User: A tryptophan near the target's C-terminus lies among both helices of a 92-residue minibinder. The target is a type II toxin-antitoxin RelE/ParE family toxin from Lactococcus hodotermopsidis, possibly one domain of it.

Target: MRMLVTDSFYEDYNGIIKFLIENNATQKYIAKVESEIKQALDSIEESPYGNPKIEDTPFRKKIRFKYITLYVIYDEFVRVARVFHEKEDWINELD

Starting binder: QTLAEKERLFRILQPIVRRILRRLMPRILRRIFNRRDNGPDDPDDPDNPAGADPDDPAANLPPPASYTAEGRRRRAETLLDDATEVSIMLLL

The predicted pose of the binder on its target:
């Protein structure tokens, strides 16, 4: 199945890396984060249906390391939509 | 359905679906960030300790800086827009 990685995903990803650099993460740790996110994408591409849909949404998620990758299966494509840190908490931001 | 018909239906449905999803978004966000929904037995995550190196000063960093209060609101709003678009596309 073909995989499309969206601009929103790249923006999220770049924000994660920028944050780590700005907070003096070691190059070893940054490389670990990059590798884990890439491996999540590889896992999604190899087994798109291997993760269940999130209840009441079209999204599926892949958790790997500290990061959550959101994707959807649509029109025979895997659309990789977003990536978040597991400790992000947005519920209070939409009030 | 033609492309023009799908675009017209999208414009009609967009504010309706967006309003519904906005009310559901706190529940959706809790689902997204609930680590247990993916299961502790994920075979693609072999040994996911907090940080690869406990002596690495980054191992317990707070959320990324791109997630300031304003940035988090924008990320939540763009996720709402993404969810609205995909939900409508699956209906059409």
């Amino acid at each position: 199945m073909r995989m499309l990685v969206t601009d929103s995903f790249y923006e999220d990803y770049n924000g994660i890396i920028k944050f780590l650099i700005e907070n003096n993460a070691t190059q070893k740790y940054i490389a670990k984060v990059e590798s884990e996110i890439k491996q999540a994408l590889d896992s999604i591409e190899e087994s798109p249906y291997g993760n269940p849909k999130i209840e009441d949404t079209p999204f599926r998620k892949k958790i790997r390391f500290k990061y959550i990758t959101l994707y959807v299966i649509y029109d025979e494509f895997v659309r990789v939509a977003r990536v978040f840190h597991e400790k992000e908490d947005w519920i209070n931001e939409l009030d | 359905q033609t492309l023009a018909e799908k675009e017209r239906l999208f414009r009609i449905l967009q504010p309706i679906v967006r309003r519904i999803l906005r009310r559901l978004m706190p529940r959706i966000l809790r689902r997204i960030f609930n680590r247990r929904d993916n299961g502790p037995d994920d075979p693609d995550d072999p040994d996911n300790p907090a940080g690869a190196d406990p002596d690495d000063p980054a191992a317990n960093l707070p959320p990324p800086a791109s997630y300031t209060a304003e940035g988090r609101r924008r990320r939540a709003e763009t996720l709402l827009d993404d969810a609205t678009e995909v939900s409508i596309m699956l209906l059409l």

Model: That is target W90, met by binder L29 and F33 from helix 1 and R72, R75, A76 and L79 from helix 2. A long loop joins the helices. All structures and binding outcomes here are computed, not measured.

User: Binder N60, in the loop, has no stable partner. Is N60->D a gain-of-affinity mutation?

Model: No, predicted affinity is unchanged. The aspartate finds no partner either, so its charge probably has little to act on. The starting binder remains the incumbent.

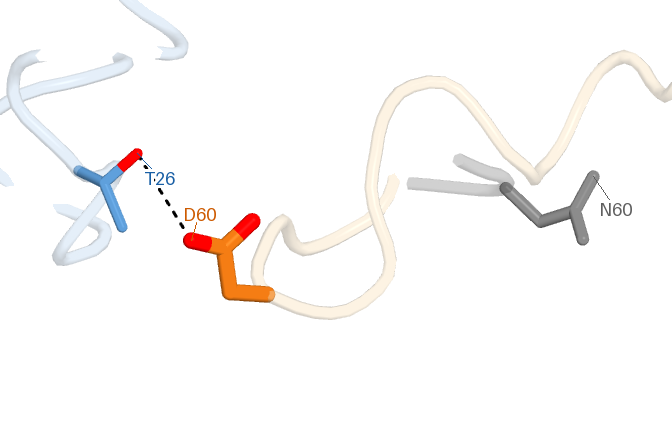
N60->D near target T26, with the old binder overlaid on the new pose; old side chains are gray, new ones orange and target residues blue. Here and below, any dashes link polar atoms that lie close in one sampled model; the text counts only contacts that most of the models share.

User: Binder P57, in the loop, grazes target T26, and L79, in helix 2, rests against target F59 and W90. Which way does P57->L with L79->R shift affinity?

Model: Downward; predicted affinity drops sharply, and the candidate is discarded. No reliable pose emerges, so new contacts are unknown. Burying a charge between aromatic rings is a plausible cause, but losing the rigid proline could also matter.

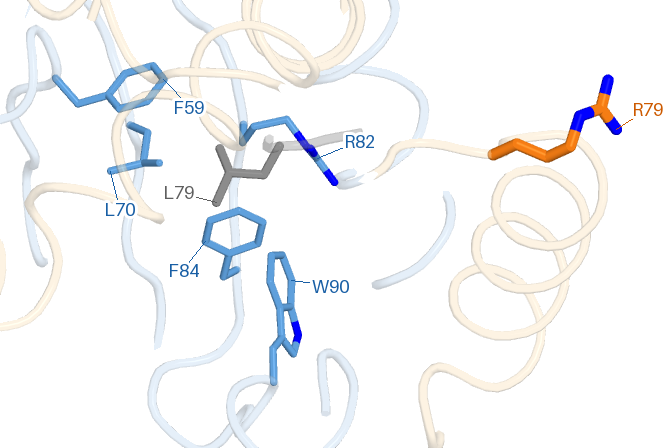
L79->R among target F59, L70, R82, F84 and W90, with the variant overlaid on the earlier pose.

User: Binder A52, in the loop, makes no lasting contact. Does A52->P favour binding or disfavour it?

Model: Neither, the prediction suggests. Proline also stays clear of the target, and the loop apparently tolerates its stiffer backbone.

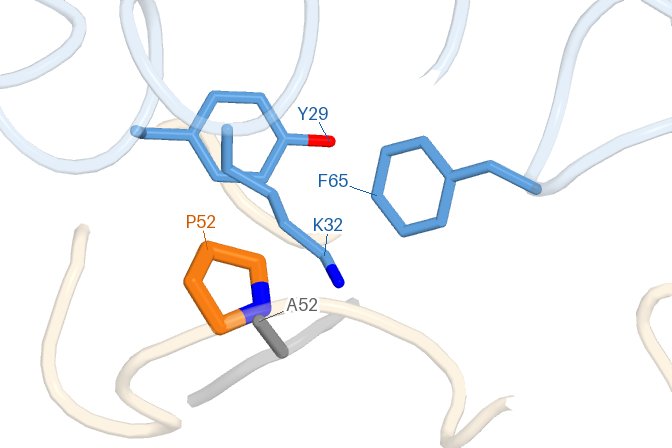
A52->P with target Y29, K32 and F65.

User: Binder A59, also in the loop, brushes target K66. Would the A59->G candidate bind weaker than the incumbent, or stronger?

Model: Roughly equally, as modelled. Glycine only skims target Y29, K66 and H85, so the missing methyl probably contributed little.

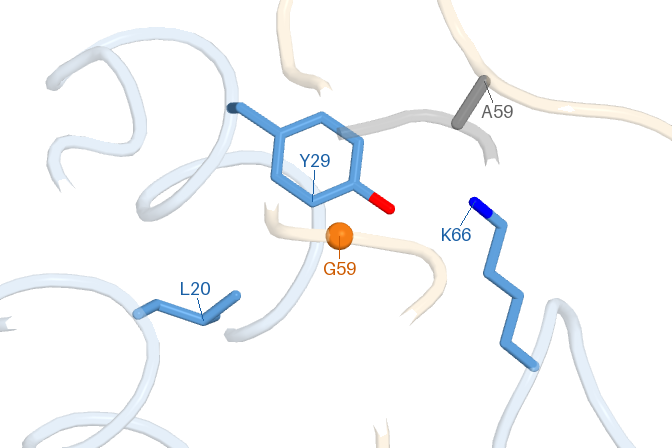
A59->G near target L20, Y29 and K66, with the old binder overlaid on the new pose.

User: Binder F33, in helix 1, nestles among target I68, F84, E86, E88 and W90, while A69, in helix 2, hardly reaches target E93. Does F33->Y with A69->K improve binding over the incumbent?

Model: No, predicted binding declines, and the pair is dropped. Tyrosine keeps most neighbours and hydrogen-bonds to the target's E88 backbone and W90, but no longer packs against that tryptophan. Lysine still only grazes E93. The hydroxyl may cost more in packing and lost hydration than it repays, though neither mutation is isolated.

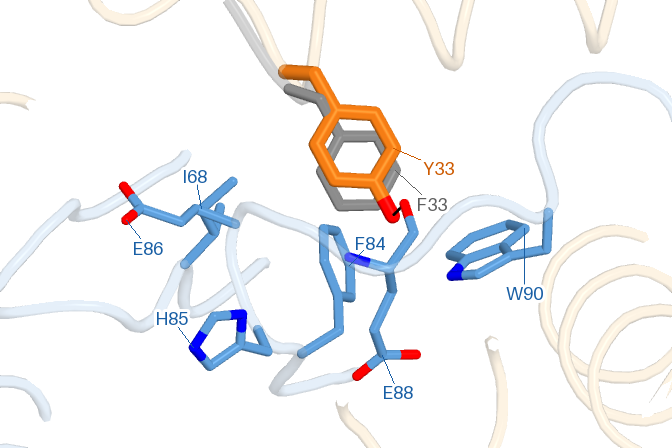
F33->Y among target I68, F84, H85, E86, E88 and W90.

User: Binder L29, in helix 1, leans on target W90 and I91. Does L29->E hurt binding?

Model: No, predicted binding is essentially unchanged. Glutamate keeps both neighbours and hydrogen-bonds to the I91 backbone, but brings its charge near target D89. Gain and penalty may cancel, and the incumbent stays.

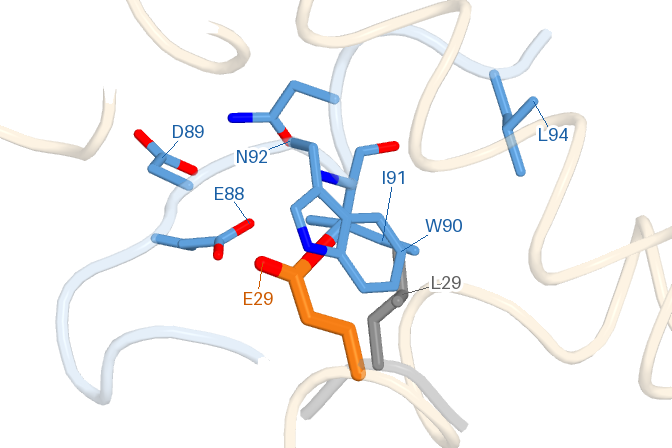
L29->E with target E88, D89, W90, I91, N92 and L94.

User: Back at the binder's unengaged loop residue A52, is A52->V a gain-of-affinity mutation?

Model: No, computed affinity holds level. Valine does reach target Y29, K32 and F65, and binder D44 gains a salt bridge to target R64. The contacts do not explain why this brings no benefit.

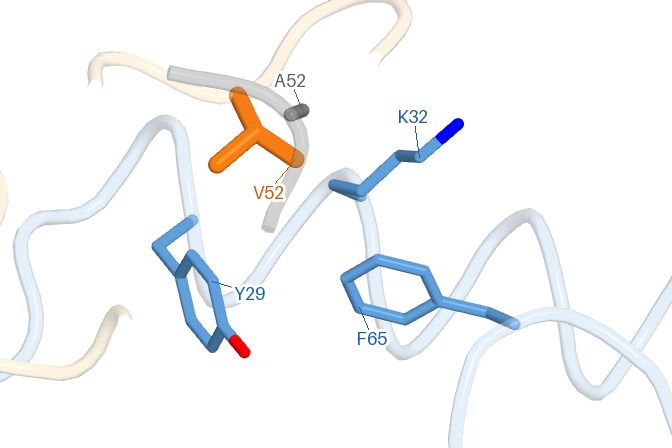
A52->V with target Y29, K32 and F65.

User: Binder A83, in helix 2, touches target F59. Predict the direction in which A83->I shifts affinity.

Model: Upward; predicted affinity rises, and this candidate becomes the incumbent. Isoleucine keeps F59 and extends to target T57. Binder V86 now meets F59 too, while L79 loses it. The larger hydrophobic side chain probably fills space that alanine leaves open.

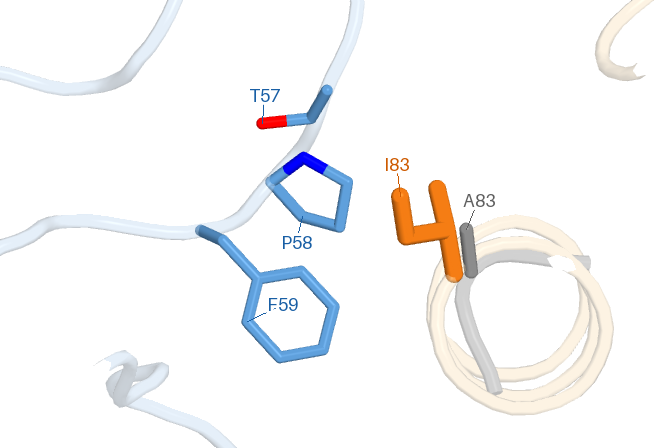
A83->I with target T57, P58 and F59.

User: Binder G51, in the loop, has no steady partner, and T78, in helix 2, hydrogen-bonds to target R82. Does G51->A with T78->Q favour binding or disfavour it?

Model: Neither, by prediction. Alanine just brushes target K66, and glutamine skims target E11 and R82 without the hydrogen bond. That bond may be dispensable.

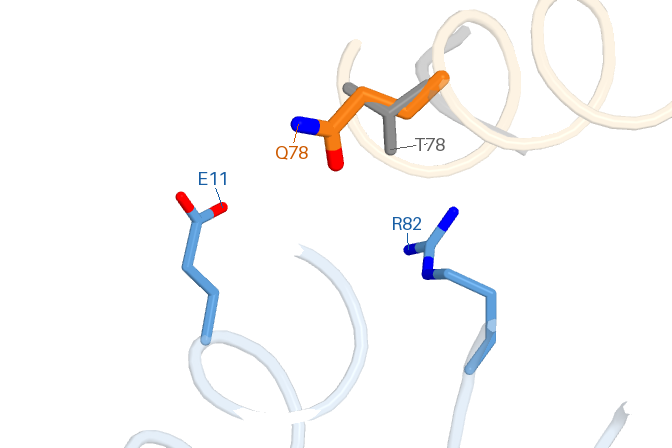
T78->Q with target E11 and R82.

User: Take T78->Q alone, again replacing the threonine bonded to target R82. Would it bind weaker or stronger?

Model: Probably neither; the prediction is about equal. Here glutamine lies against R82 and hydrogen-bonds to it and to target S8. Exposed bonds compete with water, which may be why they earn nothing.

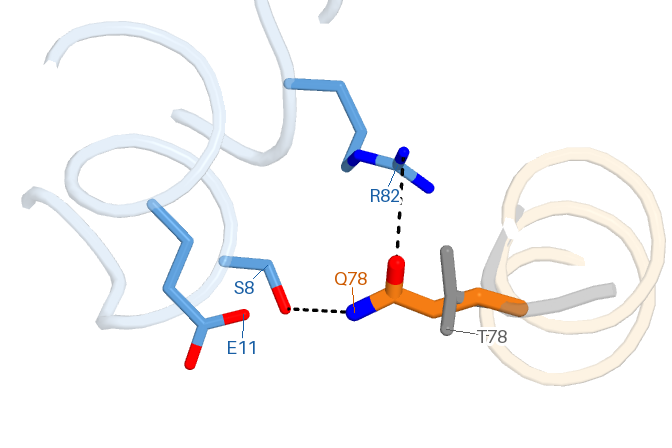
T78->Q with target S8, E11 and R82.

User: Binder A59 brushes target K66, and V86, in helix 2, contacts target P58, F59 and V72. Does A59->G with V86->A improve on the incumbent?

Model: Yes, predicted binding improves, and both mutations join I83 in the new incumbent. Glycine has no steady contact, and alanine keeps only F59. In the binder's loop, N38 gains a hydrogen bond to target K61, and N48 to the target's F65 backbone. A smaller residue may let the helix settle beside the bulky I83. A59->G was neutral earlier, but in another background, so the credit stays with the pair.

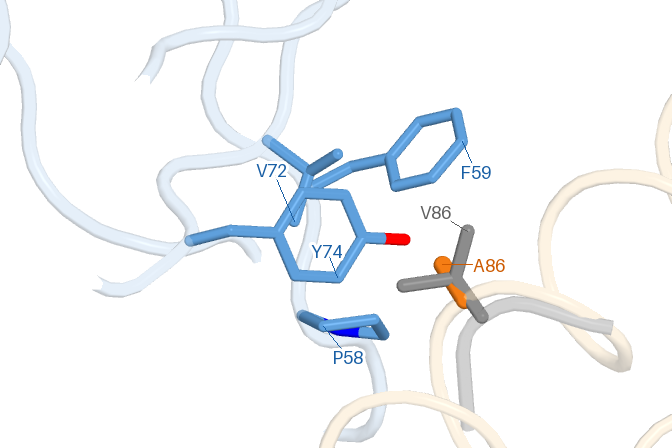
V86->A with target P58, F59, V72 and Y74.

User: In this incumbent, binder T78 still hydrogen-bonds to target R82. Does T78->Q hurt binding now?

Model: No, modelled binding is essentially the same. Glutamine only grazes R82. With similar outcomes whether or not it bonds, this position seems to contribute little.

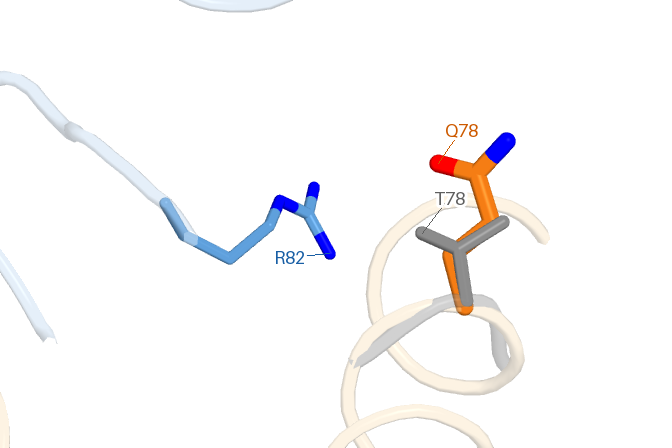
T78->Q beside target R82.

User: Binder R31, in helix 1, lies along target I54 and E55, forms salt bridges with E55 and D56, and has backbone-mediated bonds with E55 and K61. Loop residue N60 is unengaged. Is R31->Q with N60->D a gain in affinity?

Model: No, predicted affinity is unchanged. Glutamine retains the packing and hydrogen bonds but loses the salt bridges. Binder D60 now pairs with target K66, and binder R27 with target D56, which may compensate.

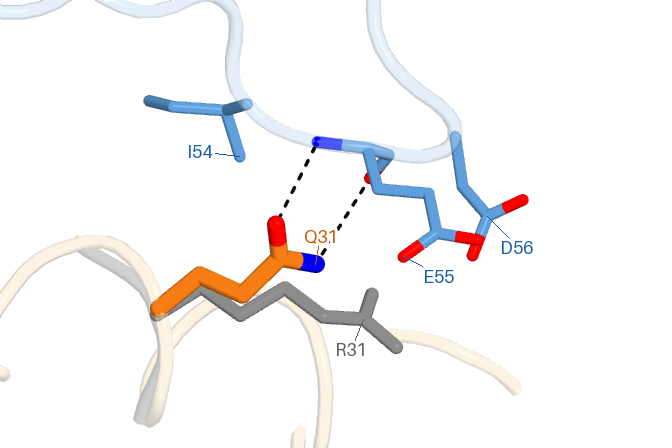
R31->Q with target I54, E55 and D56.

User: Binder D82, in helix 2, forms a salt bridge with target R82. Which way does D82->E shift affinity?

Model: Neither way, in the prediction. Glutamate keeps the bridge, packs along the arginine and hydrogen-bonds to target S8, while binder T78 loses its bond to that arginine. Either acid seems to serve.

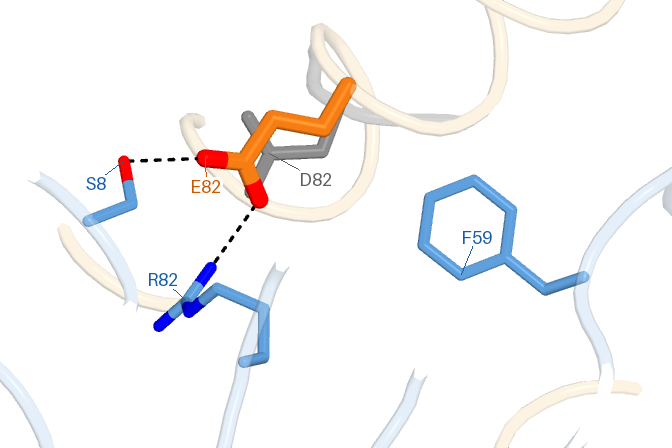
D82->E with target S8, F59 and R82.

User: Now A50->D, at a binder loop position with no steady contact, comes with D82->F, replacing the same partner of target R82. Does this favour binding or disfavour it?

Model: It disfavours predicted binding, so the incumbent stands. D50 finds no partner. Phenylalanine contacts target F59, V72, R79 and A81, but the salt bridge is gone. A ring between arginines may be a poor trade for an acid, although A50->D could share the blame.

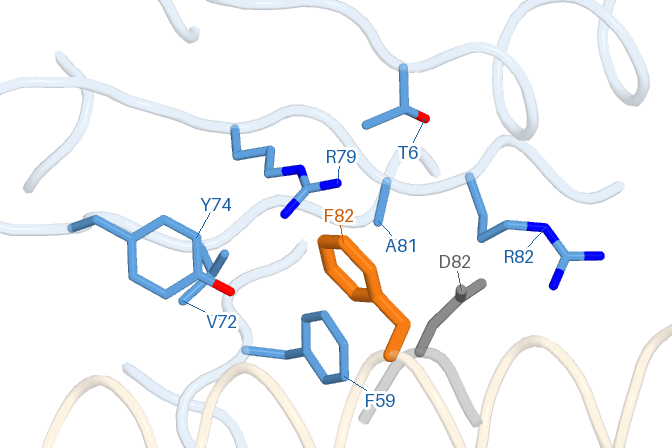
D82->F among target T6, F59, V72, Y74, R79, A81 and R82.

User: Binder R31 has its salt bridges to target E55 and D56, and binder D55, in the loop, rests against target Y29. Would R31->Q with D55->Q bind weaker or stronger?

Model: Roughly equally, the model suggests. Q55 keeps Y29, and Q31 again preserves packing and hydrogen bonds without the bridges. Binder R27 once more pairs with target D56, perhaps standing in for the lost arginine.

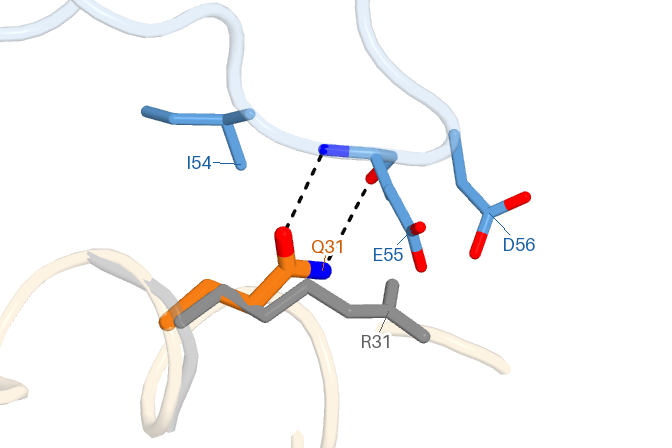
R31->Q with target I54, E55 and D56.

User: Binder N48, in the loop, touches target F65 and hydrogen-bonds to its backbone, and D55 meets target Y29. Does N48->A with D55->Q improve binding?

Model: No, predicted binding is on a par. Neither new residue holds a contact, and binder D42 loses its salt bridge to target K62. These loop contacts apparently count for little, which cautions against crediting N48 for the earlier gain.

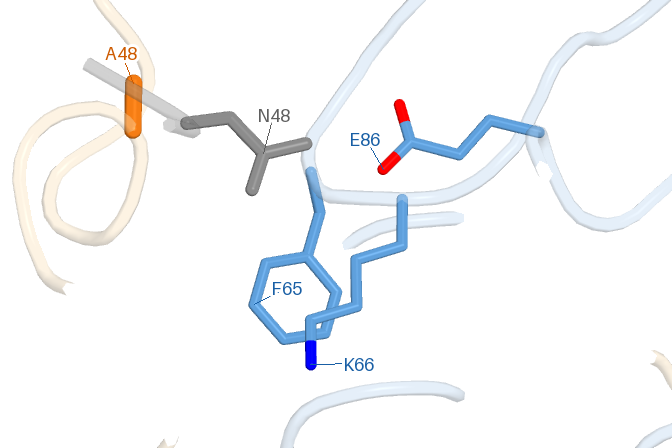
N48->A with target F65, K66 and E86.

User: Binder A69, in helix 2, only just reaches target E93. Does A69->P hurt binding?

Model: No, predicted binding is essentially unchanged. Proline is equally peripheral, and is probably tolerated because it sits near the start of the helix.

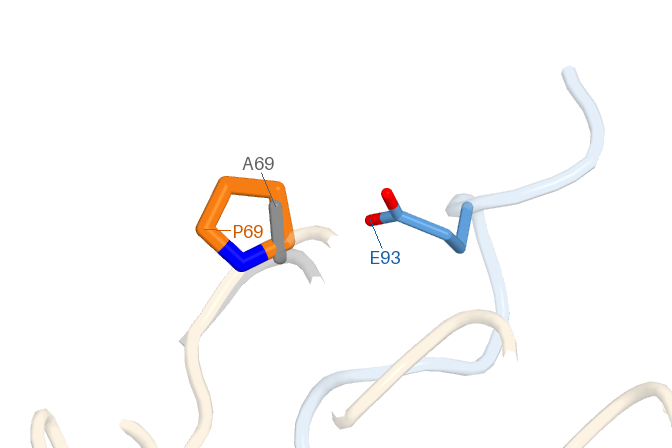
A69->P beside target E93.

User: Which design is best overall?

Model: The incumbent carrying A59->G, A83->I and V86->A, which is predicted to bind far better than the start, with a confidently modelled interface.

Final binder: QTLAEKERLFRILQPIVRRILRRLMPRILRRIFNRRDNGPDDPDDPDNPAGADPDDPAGNLPPPASYTAEGRRRRAETLLDDITEASIMLLL

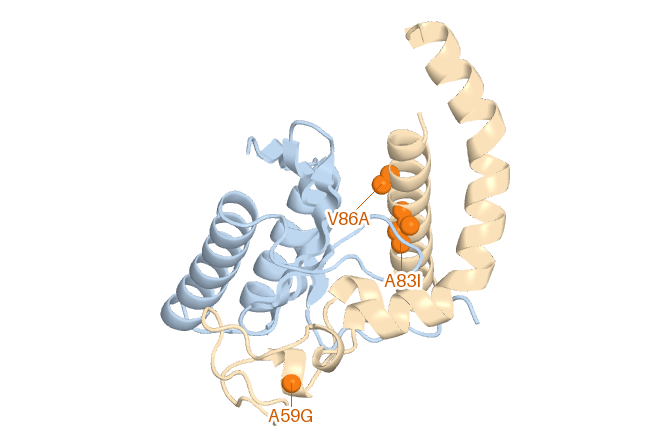
The final complex, with the target pale blue, the binder pale orange and side chains that differ from the start as orange spheres.

User: What does this target want from a binder?

Model: The predictions favour hydrophobic coverage of target W90 and F84, supplied chiefly by binder F33, A76 and L79, and of target F59. Beside F59, they favour isoleucine at binder position 83, with alanine at 86 when accompanied by glycine at 59.

They also favour an acid of either length at binder position 82, facing target R82. Binder R72 and R75 pair with target acids, and binder residues 31, 32 and 34 make backbone hydrogen bonds with target K61, though these interactions are never removed to test them. Binder positions 29, 31 and 78 accept the polar replacements tried, and extra loop contacts alone bring no predicted gain.

The changes to avoid are arginine at binder position 79, tyrosine at 33 and phenylalanine at 82, with the caution that each loses predicted binding only in the company of a second mutation.